Side-chain substitutions in a minibinder against CheW

The binder covered a patch of the chemotaxis protein CheW made mostly of strands, with a little helix and several loops beside them. The strands presented isoleucine and valine side chains among acidic and basic residues.

Target sequence: MTATSELKSASEAEAPAKGGVPLQFISFRVGQEEYAIDIMSVREIKGWTETTELPNQPEFVRGVVNLRGTIVPIFDLGCRFGLGLTKATPTHVVIIVAVNERTIGLLVDAVSDILDVQSDEIKPVPDVDRTIGSEFLAGIIAAQDGMVVLLSLQNLLSRQVIGETSAVAA

Starting design, a 67-residue minibinder: PPKSFKDMSKEERKEYLKEIVEELRKKFGKNEKLVKKYGRRYLLEEFRYRSGPVKEVINLFNSLVSQ

All structures and binding outcomes described here were predicted by computer, and none was measured. Each variant was made from the template, meaning the best design up to that point, and was compared with it.

The first variant, E45D in the binder's second helix, left predicted binding about the same. The glutamate had only grazed target Val111, and the shorter aspartate made no lasting contact. Binder Arg41 also stopped packing against target Asp113, at no evident cost. The starting design remained the template.

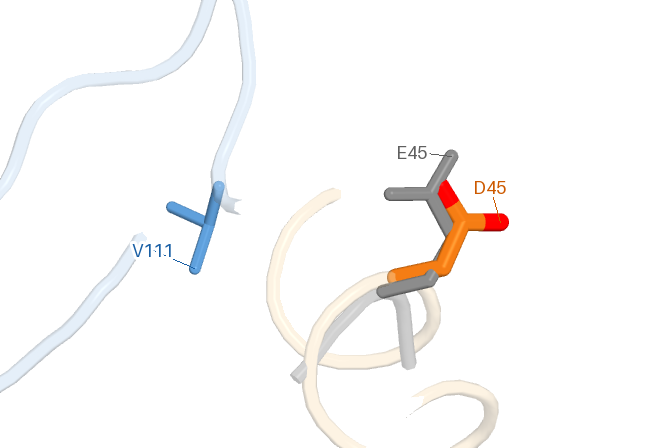
E45D near target Val111, with the old side chain in gray, the new one in orange and the target residue in blue. Each close-up shows one of several predicted models, with close polar atoms joined by dashes; some don't hold up in repeat predictions, and the text doesn't count them.

With G52S, in the loop between the binder's second and third helices, the modelled interaction hardly changed. Glycine and serine both just brushed target Arg43 and Glu44, so the added hydroxyl apparently found no useful partner. Glycine was retained.

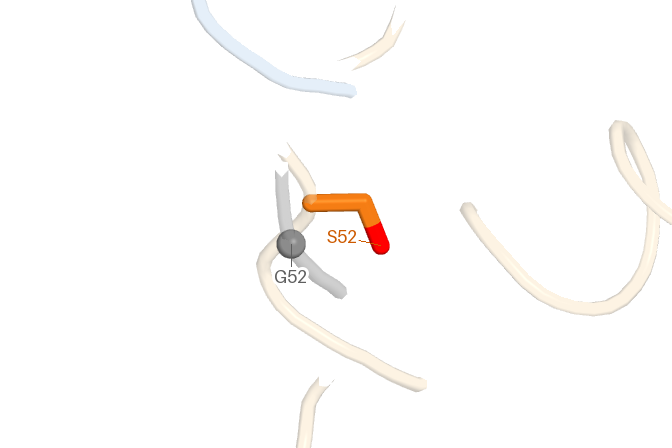
G52S, with no target residue near enough to draw.

K55R, in the third helix, was predicted to boost binding. The lysine had rested against target Met40, whereas arginine lay against both Ile39 and Met40 of the target and hydrogen-bonded to the Ile39 backbone. Its flat guanidinium group, rich in hydrogen-bond donors, probably suited a spot where backbone carbonyls sit beside nonpolar side chains. This variant became the template.

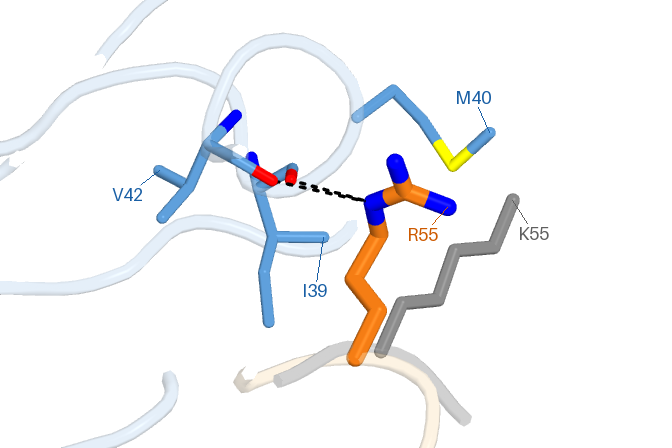
K55R with target Ile39, Met40 and Val42.

The modelled interaction got stronger with K6F, in the loop near the binder's N-terminus. The lysine had sat against target Arg68, placing like charges together. Phenylalanine packed against both Arg68 and Glu44 of the target, suggesting a benefit from relieved repulsion and a broader contact. Elsewhere, binder Arg48 moved its hydrogen bond from the backbone of target Thr91 to that of Pro90 and gained contact with target Val93. Binder Ser51 lost contact with target Lys46, and binder Arg55 lost its bond to target Ile39. K6F was carried forward.

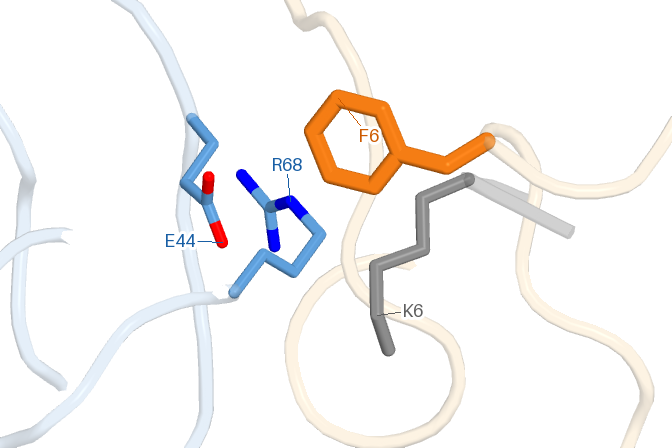
K6F with target Glu44 and Arg68.

The loop substitutions F6Y and P53V, made together, were predicted to diminish binding greatly. In the template, binder Phe6 lay against target Glu44 and Arg68, and binder Pro53 skimmed target Arg43. The variant could not be placed reliably on CheW, so it offered no new contacts to interpret. Either the added hydroxyl or the loss of proline's rigidity might have been responsible, and neither substitution was kept.

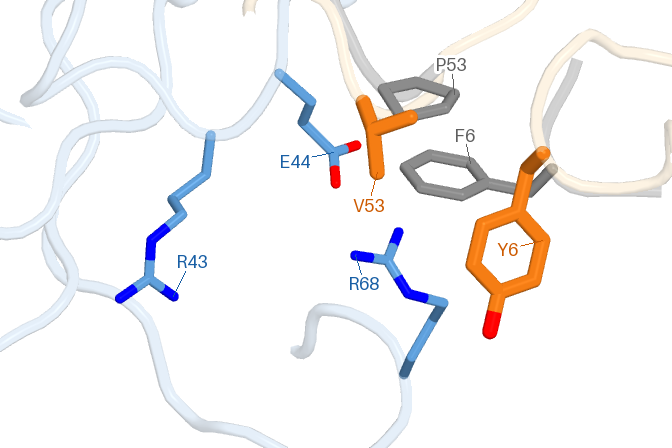
F6Y and P53V with target Arg43, Glu44 and Arg68.

L44H, in the second helix, made the modelled interaction much weaker. The leucine had nestled against target Val111, Asp113 and Ile114, and with histidine no dependable binding arrangement emerged. A rigid, polar ring was probably a poor match for the shape and largely nonpolar character of this site. Leucine stayed.

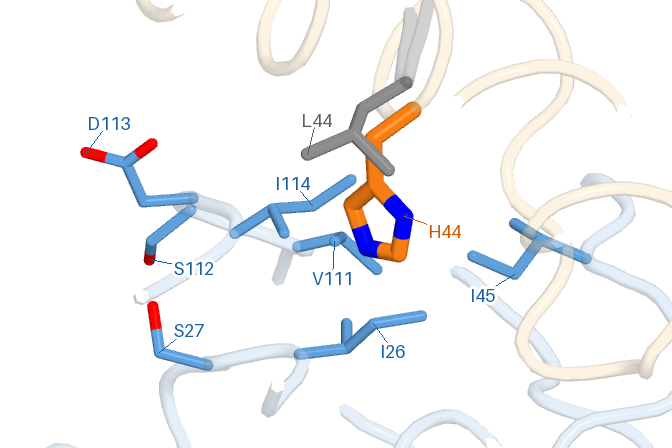
L44H laid onto the template's pose, with target Ile26, Ile45, Val111, Asp113 and Ile114 among the residues drawn.

Pairing F47L in the second helix with I58L in the third was predicted to boost binding. Each leucine kept its predecessor's partner, target Ile45 for position 47 and target Ile114 for position 58. The new contacts appeared elsewhere: binder Arg40 hydrogen-bonded to the backbone of target Ile114, binder Ser51 regained target Lys46, and binder Gly52 formed a backbone-to-backbone hydrogen bond with target Ile45. The reshaped side chains may have let the binder settle more snugly, though their contributions could not be separated. Both entered the template.

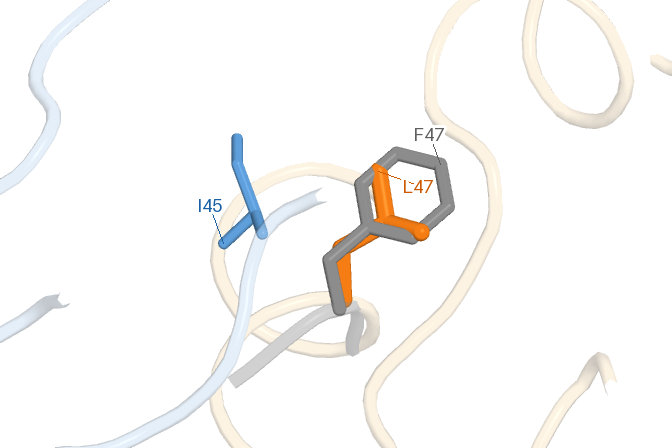
F47L with target Ile45.

With R55F, the modelled interaction became far weaker. In the current template, binder Arg55 hydrogen-bonded to the backbones of target Ile39 and Val42 while lying against Ile39 and Met40. Phenylalanine, which has no side-chain donor, kept only the Met40 contact. Binder Ser51 and Gly52 also lost their holds on target Lys46 and Ile45. Nonpolar bulk seemed unable to replace the hydrogen bonds, and the variant was dropped.

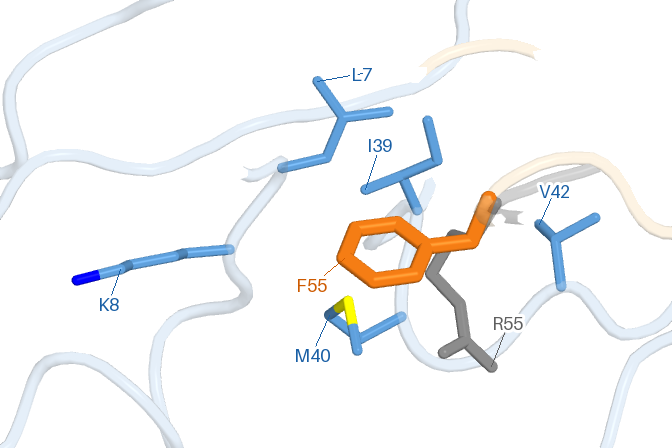
R55F with target Leu7, Lys8, Ile39, Met40 and Val42.

R40F and R41L, adjacent in the second helix, were jointly predicted to diminish binding severely. Binder Arg40 had formed a salt bridge with target Asp116, packed against target Ile114 and bonded to its backbone. Binder Arg41 had lain against target Asp113 in a salt bridge. The variant had no trustworthy placement, plausibly because nonpolar residues left this acidic strand without charged partners. The loss could not be assigned to either substitution alone, and both arginines stayed.

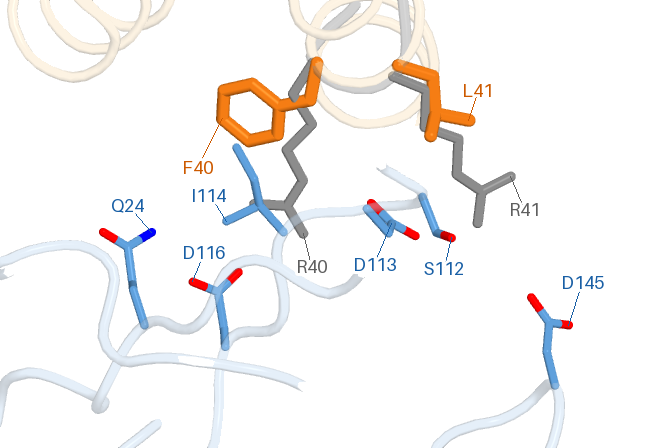
R40F and R41L laid onto the template's pose, with target residues including Asp113, Ile114, Asp116 and Asp145.

K10E, in the first helix, made no appreciable difference to predicted binding. Neither lysine nor glutamate had a persistent contact with CheW, which probably explained why a charge reversal mattered so little. The template was unchanged.

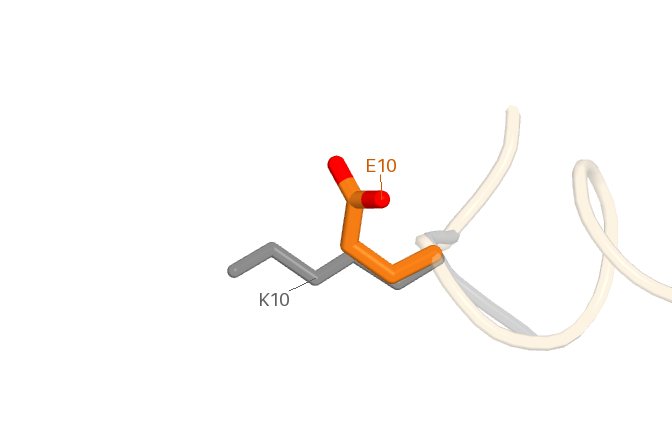
K10E, with no target residue within drawing range.

The modelled interaction held about steady with R55H. Like arginine, histidine hydrogen-bonded to the backbones of target Ile39 and Val42 and packed against Ile39 and Met40. Binder Val54 additionally met target Arg43. Set beside the phenylalanine result, this suggested that the site accepted a ring if it could hydrogen-bond, and did not require arginine's permanent charge. With no clear gain, the template kept Arg55.

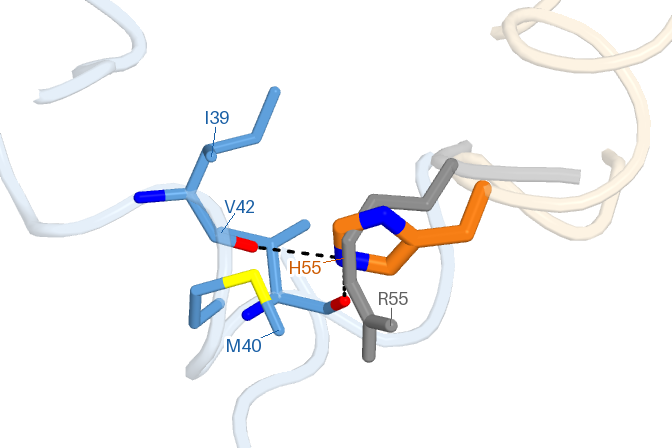
R55H with target Ile39, Met40 and Val42.

Combining L44A and L47K in the second helix made the modelled interaction much weaker. Binder Leu44 had covered target Val111, Asp113 and Ile114, and binder Leu47 had rested on target Ile45. No reliable complex was obtained for the variant. Alanine may have left a cavity, and lysine may have brought a charge against a nonpolar side chain, but neither was tried alone. The pair was discarded.

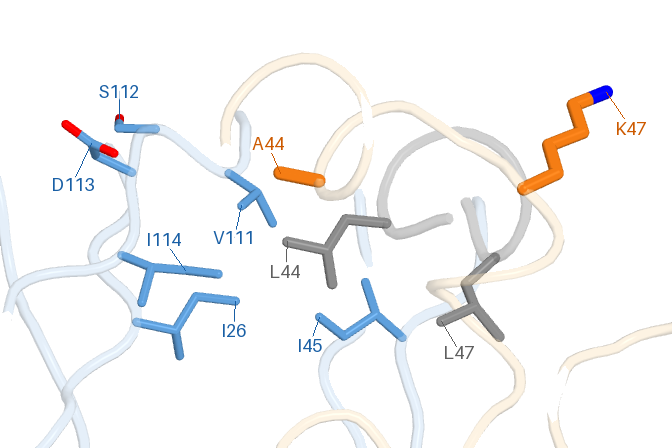
L44A and L47K with target Ile26, Ile45 and Val111 through Ile114.

R40I together with R55S was predicted to diminish binding sharply. Isoleucine at binder position 40 still touched target Ile114, but lacked arginine's hydrogen bond to that backbone and its salt bridge with target Asp116. Serine at binder position 55 scarcely reached target Ile39 and kept none of arginine's bonds or packing, probably because it was too short. Either loss could have dominated, and the template stayed as it was.

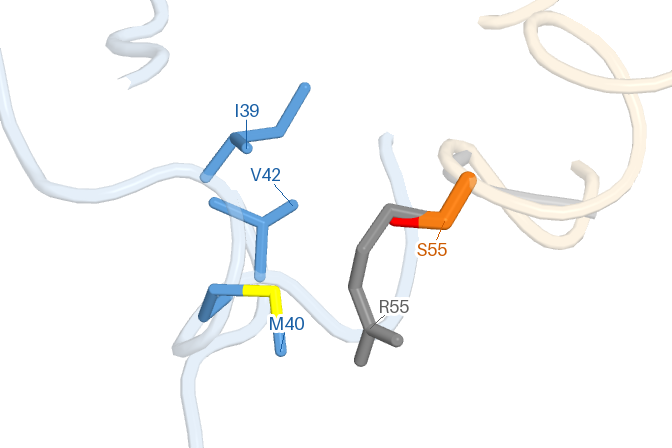
R55S with target Ile39, Met40 and Val42.

For L44I, the modelled interaction was far weaker. Isoleucine touched the same target residues as leucine, Val111, Asp113 and Ile114, so the local contacts did not explain the drop. Further away, binder Ser51 lost target Lys46, and binder Gly52 lost its bond to target Ile45. Binder Val54 gained contact with target Arg43, and binder Arg55 gained a bond to the backbone of target Met40. Branching closer to the helix backbone may have shifted how the binder sat. Leucine was retained.

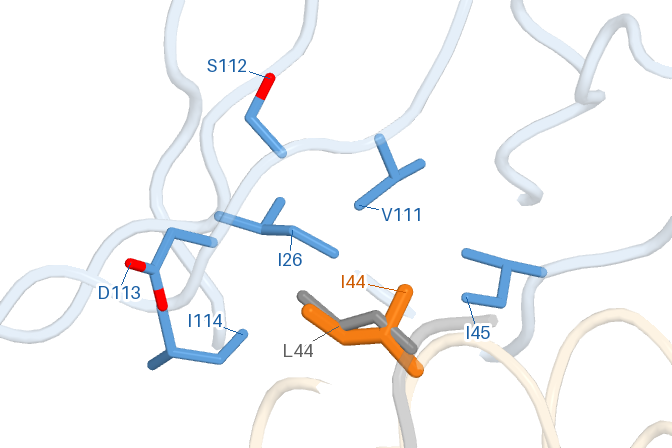
L44I with target Ile26, Ile45 and Val111 through Ile114.

A variant carrying both S51A and R55F was predicted to diminish binding greatly. In the binder's loop, alanine preserved serine's contact with target Lys46. Phenylalanine again touched only target Met40, giving up the bonds to the Ile39 and Val42 backbones. Since R55F alone had caused a large predicted loss, it was probably sufficient here, and the effect of S51A remained unknown. Neither was adopted.

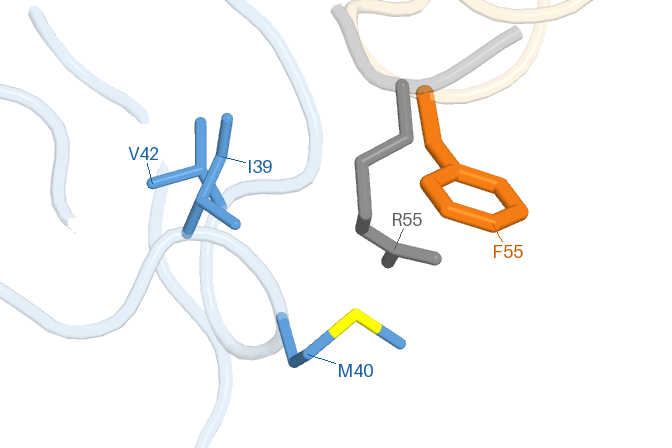
R55F with target Ile39, Met40 and Val42.

R55I made the modelled interaction much weaker. Isoleucine retained contact with target Met40 but lost arginine's packing against target Ile39 and its bonds to the Ile39 and Val42 backbones. An aliphatic side chain thus fared like phenylalanine, supporting the inference that hydrogen bonding mattered here. Arginine stayed.

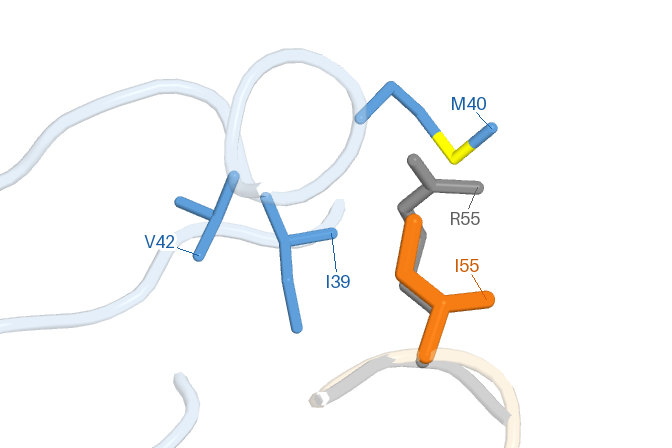
R55I with target Ile39, Met40 and Val42.

The best design overall carried K6F, F47L, K55R and I58L. Its modelled interaction was far stronger than that of the starting design, and its interface was predicted with confidence.

Final sequence: PPKSFFDMSKEERKEYLKEIVEELRKKFGKNEKLVKKYGRRYLLEELRYRSGPVREVLNLFNSLVSQ

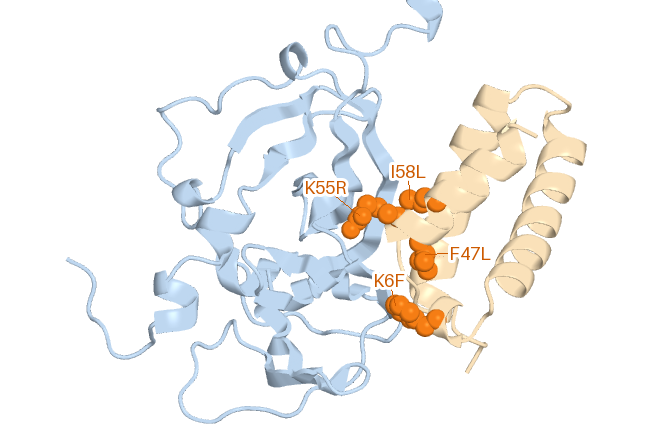
The final complex, with CheW in pale blue, the binder in pale orange and the side chains changed by K6F, F47L, K55R and I58L as orange spheres.

The predictions favored a binder with a well-fitted nonpolar center: Leu44 against target Val111, Asp113 and Ile114, Leu47 against target Ile45, and Leu58 against target Ile114. Position 44 appeared to need leucine's shape, since even isoleucine was disfavored, while the leucines at 47 and 58 were supported only as a pair. Beside this center, the favored design paired binder Arg40 and Arg41 with target Asp116 and Asp113. Binder Arg48 engaged target Pro90, Thr91 and Val93, and the backbones of binder Gly52 and Val54 bonded to the target strand at Ile45 and Arg43, although positions 48 and 54 were never varied.

At binder position 55, the predictions favored a side chain able both to pack and to hydrogen-bond to the target backbone at Ile39 and Val42, as arginine and histidine did. At position 6, beside target Arg68, they preferred phenylalanine to lysine. The substitutions tried at positions 10, 45 and 52 made little difference. The predictions argued against a like charge next to target Arg68, a purely nonpolar residue at 55 and a change of shape at 44. On the evidence of paired substitutions, they also argued against making positions 40 and 41 nonpolar, or stripping the leucines from 44 and 47 together.